The target is a bacterial transcriptional regulator of the ArsR family.

Target sequence: MLKDYEIERLSYLFKILGDPTRIKILSILDKKELCVNDIADKLNISVSAVSHQLNNLKVAKLVKSRRDGKNIYYTLDDDHVEKLFENALEHIRHG

Starting binder: SRLDAAIEFLEQLIPELASNYGRLIRAARERGDPAGEALYAEWRREAVAFVERYIERYRRRKQ

Here is the predicted structure of the unmutated complex.
């Protein structure tokens, strides 16, 4: 039986992962390393909107970054994405 | 198992993603934007494929 807290957390994960823009960013970074401009070009949205999404994804540890000179490159944080998926129902079954 | 739970979660996520993209596709169609309609249909396929790769990864680990 799901607790209210567990239902809220699962709903939040669905909201984050179900968002078309966020999941698209994650999908193009799968096995790729791209800068903000490349991502903005692929999504046909502004650099500032992409930067905002990347900052949120980085705080959530779904992407990671590295600096190479003046450019910042992003890639999928595959281990944390896997932990997110594996733990999504742990709260349902084990509290 | 944790892998079974992960697979179940991701299998439930796919129709939610498809529905969210469906709304974008319909909006592009309603505004007469066939390029946007095609773009979002491609994004839907890619997003579903991304999630399916994790499902396949977890199914292989169970074997």
């Amino acid at each position: 039986m799901l607790k209210d807290y567990e239902i809220e957390r699962l709903s939040y994960l669905f909201k984050i992962l179900g968002d078309p823009t966020r999941i698209k960013i994650l999908s193009i970074l799968d096995k790729k390393e791209l800068c903000v401009n490349d991502i903005a070009d692929k999504l046909n949205i502004s650099v500032s909107a992409v930067s905002h999404q990347l900052n949120n994804l980085k705080v959530a540890k779904l992407v990671k970054s590295r600096r190479d000179g003046k450019n910042i490159y992003y890639t999928l944080d595959d281990d944390h994405v896997e932990k997110l998926f594996e733990n999504a129902l742990e709260h349902i079954r084990h509290g | 198992s944790r892998l079974d739970a992960a697979i179940e979660f991701l299998e439930q996520l796919i129709p939610e993603l498809a529905s969210n993209y469906g709304r974008l596709i319909r909006a592009a169609r309603e505004r007469g934007d066939p390029a946007g309609e095609a773009l979002y249909a491609e994004w839907r396929r890619e997003a579903v494929a991304f999630v399916e790769r994790y499902i396949e990864r977890y199914r292989r680990r169970k074997q």

Every structure and binding effect described here is computed rather than measured.

## Variant 1: Q12E

In the binder's first helix, Q12E gives what is predicted to be a worse binder. Q12 rests against target F14, whereas the variant cannot be placed on the target with confidence. Glutamate is about the size of glutamine, so its charge beside an aromatic ring is the likely problem. The starting design remains the incumbent, the best design so far.

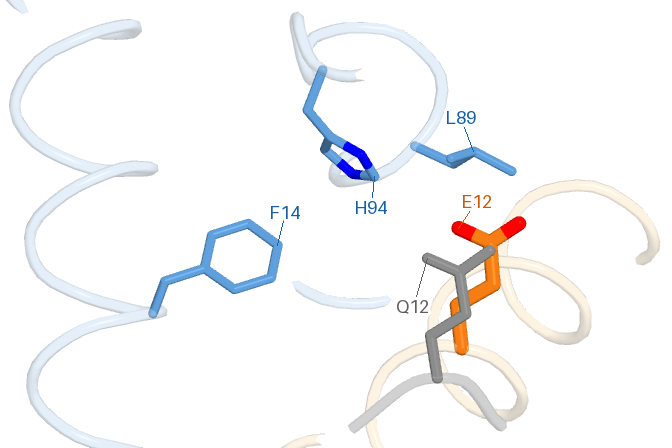
Q12E, with the old side chain in gray, the new one in orange, and target F14, L89 and H94 in blue. The close-ups each come from a single predicted structure, whose polar contacts are dashed; the text goes by what most predictions agree on, which may be fewer bonds.

## Variant 2: E46D

Relative to the incumbent, E46D in the second helix is expected to bind about the same. Both acids form a salt bridge with target K24, which suggests that this pairing tolerates a shorter side chain. The change is not kept.

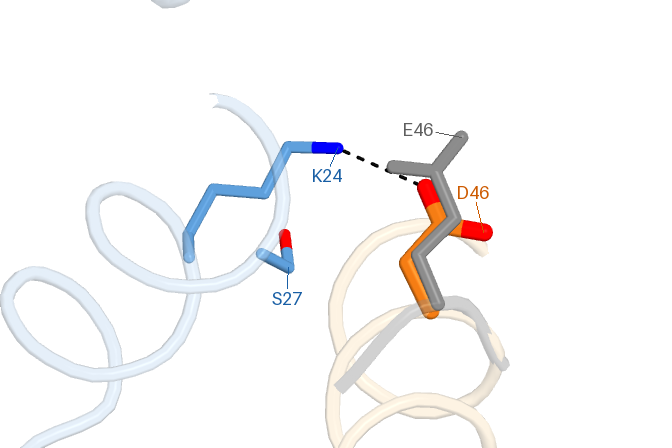
E46D beside target K24 and S27.

## Variant 3: L3K

L3K in the binder's first helix weakens predicted binding. L3 only grazes target E86, yet lysine leaves the binder without a reliable pose. So marginal a contact does not explain the loss.

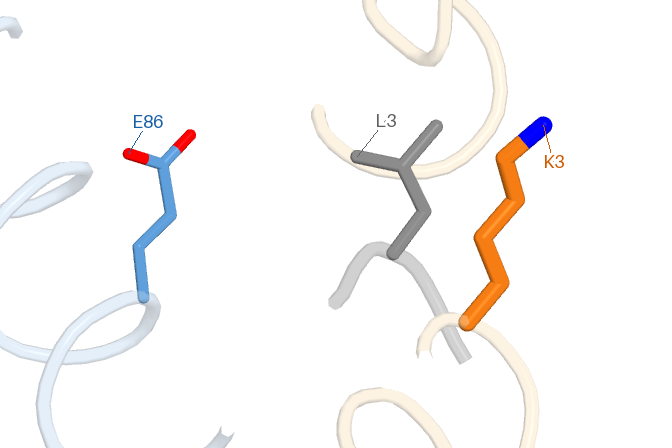
L3K beside target E86.

## Variant 4: F9L

Also in the first helix, F9L yields a computationally poorer binder. The F9 ring sits among target L10, L13, F14, L17, F85 and A88, and with leucine the docking becomes uncertain. Leucine is hydrophobic too, but is probably too small to fill this pocket.

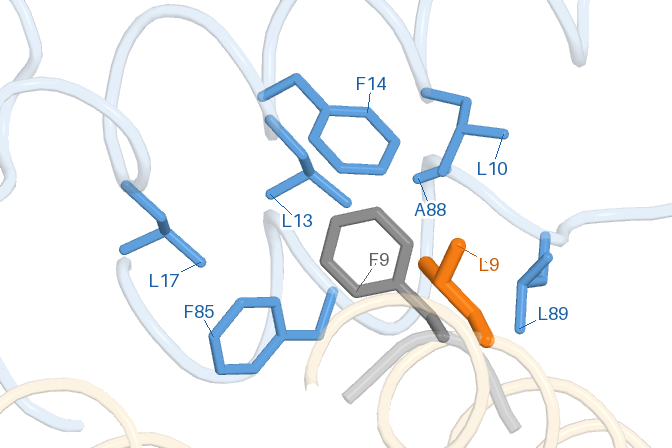
F9L among target L10, L13, F14, L17, F85 and A88.

## Variant 5: R57Q

Compared with the incumbent, R57Q in the second helix is predicted to bind worse. R57 forms salt bridges with target D78 and E82, while the variant has no dependable placement. Glutamine is polar but neutral, so it presumably cannot replace the attraction to these acids.

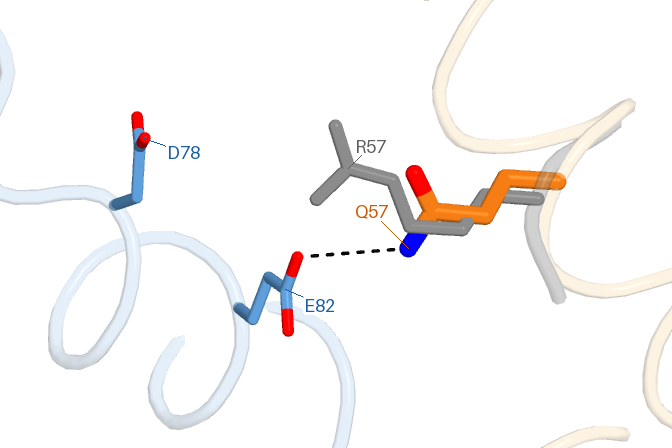
R57Q near target D78 and E82.

## Variant 6: R57L

At the same binder position, R57L weakens modelled binding. Leucine cannot form arginine's salt bridges to target D78 and E82, and the complex is again poorly defined. With polar and nonpolar replacements both losing, the missing positive charge is a plausible common cause.

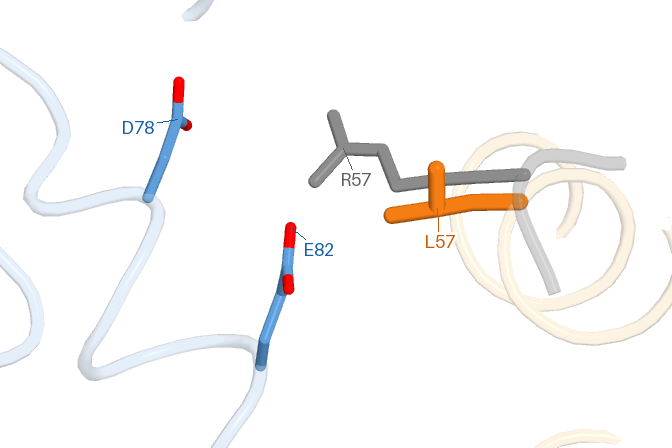
R57L near target D78 and E82.

## Variant 7: F50K

In the second helix, F50K makes for a worse binder in the prediction. F50 lies against target I23, L26, S27, D30 and L76, and no trustworthy pose emerges with lysine. Although lysine could in principle pair with target D30, this largely nonpolar patch appears to need the broad ring more.

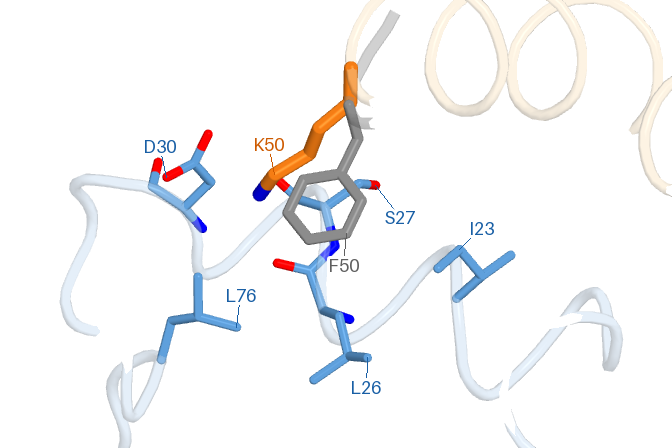
F50K, with the variant laid onto the earlier design's pose, among target I23, L26, S27, D30 and L76.

## Variant 8: F9I

Against the incumbent, F9I is expected to bind worse. F9 occupies the hydrophobic pocket that includes target F14 and F85, but the isoleucine variant has no assured position. As with leucine, a smaller aliphatic group seems a poor substitute for the ring.

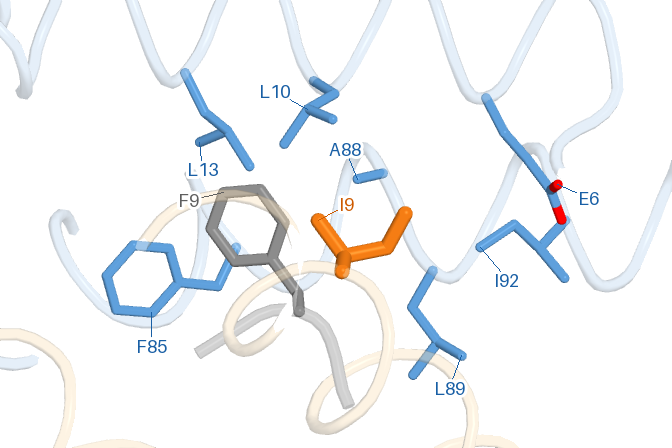
F9I with target residues including L10, L13, F85, A88 and L89.

## Variant 9: Y21F

Y21F in the binder's first helix strengthens predicted binding. Y21 touches target P20 and I23 and hydrogen-bonds to the P20 backbone. Phenylalanine gives up that bond but keeps both packing contacts, and elsewhere binder R2 gains a salt bridge with target E86. The hydroxyl may cost more to remove from water than its bond repays on this nonpolar surface. This variant becomes the incumbent.

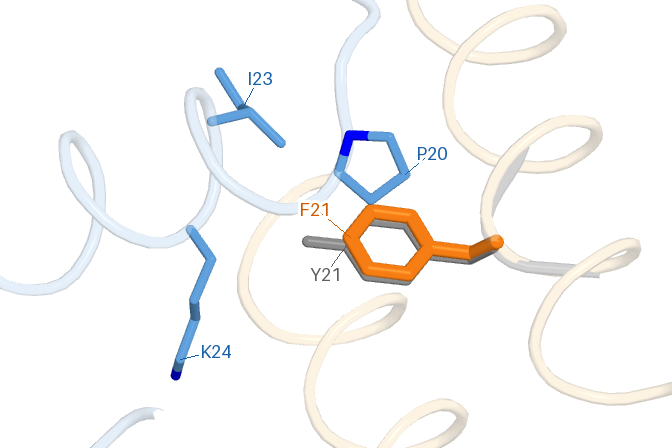
Y21F beside target P20, I23 and K24.

## Variant 10: E16V

Earlier in the same helix, E16V produces a far better binder by prediction. In the incumbent, E16 has no lasting contact with the target, and valine only brushes target F14 and G18. Elsewhere, binder A6 gains contact with target F85, and binder Y58 a hydrogen bond to target E86. Binder Y54 and R57 lose their bonds to target D78, and Y54 also leaves target E82.

Removing a charge beside a hydrophobic surface may help, though the contacts hardly account for so large a gain. E16V joins Y21F in the incumbent.

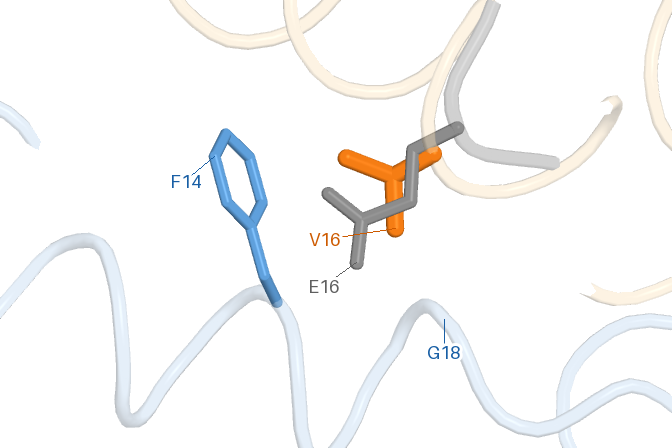
E16V beside target F14 and G18.

## Variant 11: Y58F

Relative to this incumbent, Y58F in the second helix is predicted to bind far worse. Y58 hydrogen-bonds to target E86 and the backbone of target E82. Phenylalanine lies against target E82, F85 and E86 but makes neither bond, which may contribute to the loss. Binder A6 also leaves target F85, and new contacts from binder L3 and Y54 evidently do not compensate.

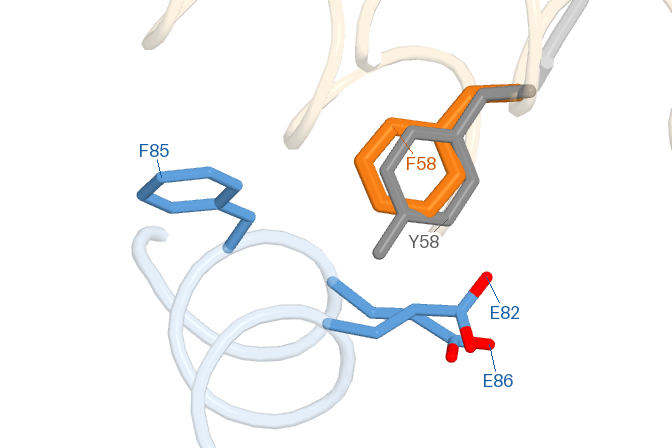
Y58F against target E82, F85 and E86.

## Variant 12: L13I

L13I in the binder's first helix greatly weakens computed binding. Both isomers contact target F14 and L17, although binder Y58 loses its hydrogen bond to target E86. Isoleucine branches closer to the backbone and may disturb how the helix sits, but the local contacts leave the size of the effect unexplained.

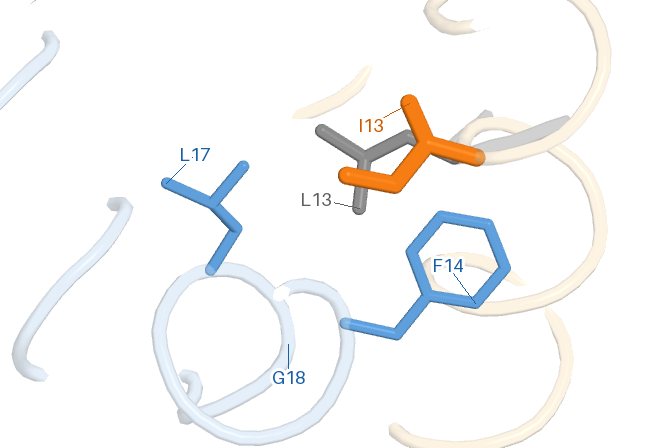
L13I beside target F14, L17 and G18.

## Variant 13: F9T

Back at binder position 9, F9T is modelled as a far worse binder. The ring that fills the target's hydrophobic pocket gives way to a small, partly polar group, and no convincing complex results. This again points to a need for nonpolar bulk.

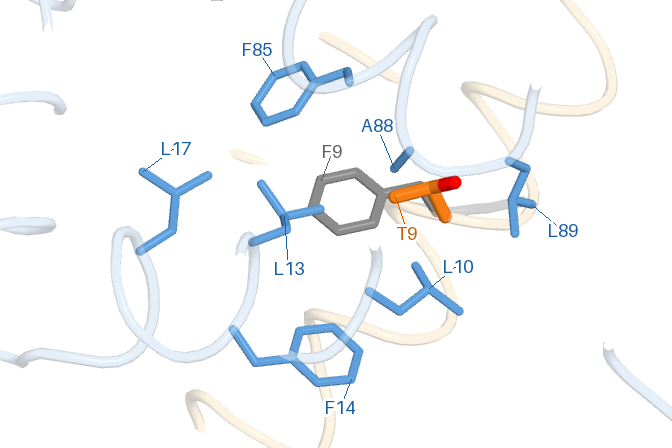
F9T among target L10, L13, F14, L17, F85 and A88.

## Variant 14: A47T

Compared with the incumbent, A47T in the second helix is expected to bind better. Alanine touches only target I23, while threonine also reaches target K24. The slightly larger side chain probably fills spare room at the interface. A47T is carried forward with Y21F and E16V.

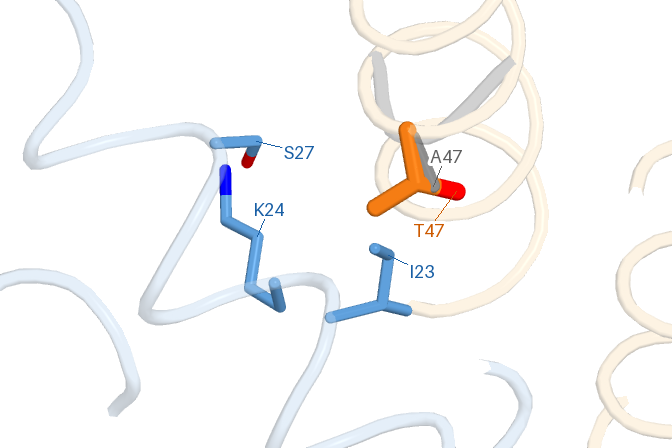
A47T beside target I23, K24 and S27.

## Variant 15: Y58F

In the binder that now carries A47T, Y58F weakens predicted binding. Both rings contact target F85 and E86, and phenylalanine adds target E82. Binder R2, L3 and Y54 gain contacts, but binder A6 and F9 lose target F85, and binder E8 loses target L89.

Y58 makes no hydrogen bond to the target in this incumbent, so lost bonds cannot explain both Y58F results. Poorer packing around target F85 is a more consistent interpretation.

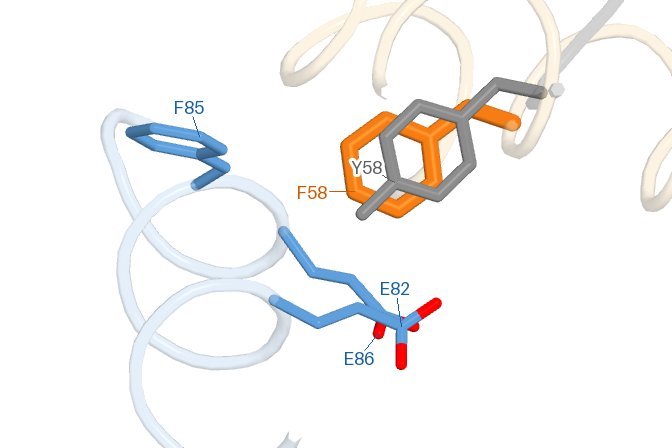
Y58F with target E82, F85 and E86.

## Variant 16: L24H

In the first helix, L24H gives a far worse predicted binder. Both side chains touch target P20, but in the variant binder N20 loses its packing there while binder Y40 gains a contact. The more polar histidine may be a poor partner for proline's nonpolar ring.

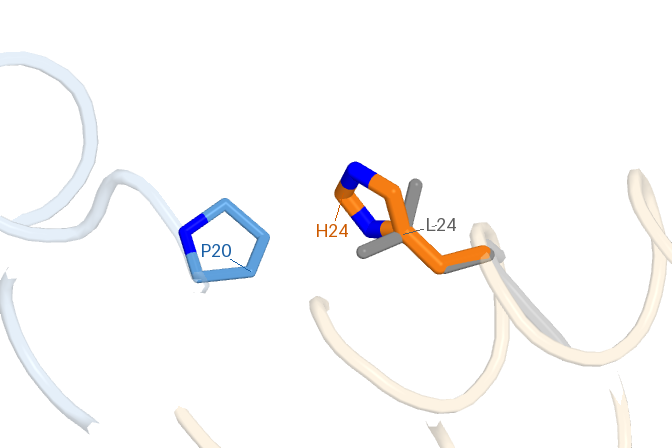
L24H beside target P20, with the old binder laid onto the new pose.

## Variant 17: D4E

Against the incumbent, D4E in the first helix is computed to bind about equally. Neither acid holds a steady contact with the target, which probably explains the tolerance. Binder E8 loses contact with target L89 at no evident cost, and the incumbent stays.

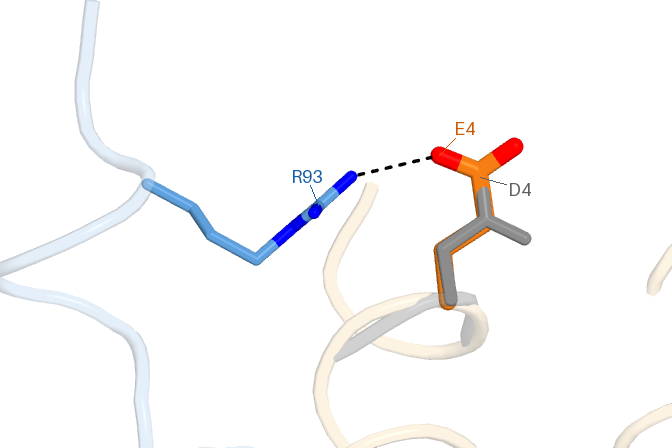
D4E shown with target R93.

## Variant 18: F9I

F9I in the current binder sharply weakens predicted binding. Isoleucine loses all of the ring's contacts with target L10, L13, F14, L17, F85 and A88. It touches only target L89, which binder E8 no longer reaches. The gains made elsewhere apparently cannot offset a vacated pocket.

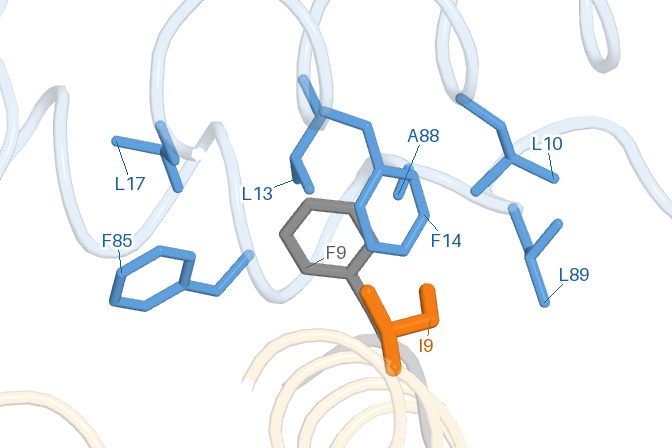
F9I with target L10, L13, F14, L17, F85, A88 and L89.

## The resulting design

The best design is variant 14, which combines E16V, Y21F and A47T. It is predicted to bind far better than the start, and its interface is modelled with confidence.

Final binder: SRLDAAIEFLEQLIPVLASNFGRLIRAARERGDPAGEALYAEWRRETVAFVERYIERYRRRKQ

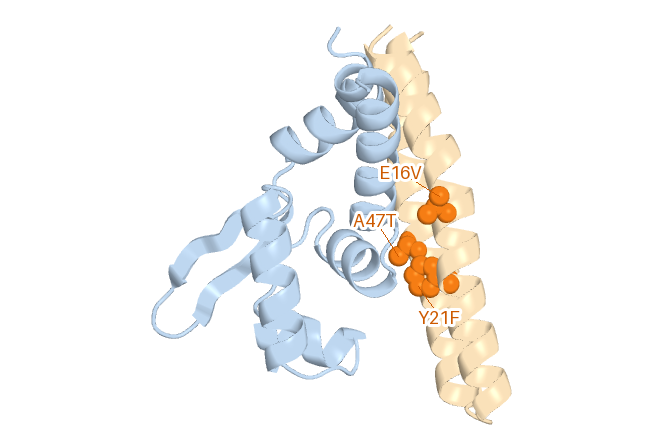
The final complex, with the target in pale blue, the binder in pale orange, and side chains that differ from the start as orange spheres.

The predictions favor a broad hydrophobic face with charged partners alongside it. On the binder's first helix, that means phenylalanine at position 9 for the pocket around target F14 and F85, and leucine at 13 and 24. Valine is preferred to glutamate at 16, and phenylalanine to tyrosine at 21.

On the binder's second helix, they favor threonine at 47 and phenylalanine at 50, both against target I23, along with tyrosine at 58 beside target F85 and arginine at 57 facing target E82. Binder R53 and R61 also pair with target acids, though neither is tested. Either acid serves at binder positions 4 and 46.

The changes to avoid are shrinking binder F9, putting glutamate at 12 or lysine at 3 or 50, placing histidine at 24, and removing the charge at 57. Even the conservative L13I and Y58F lower predicted binding, so chemical similarity alone is an unreliable guide at this interface.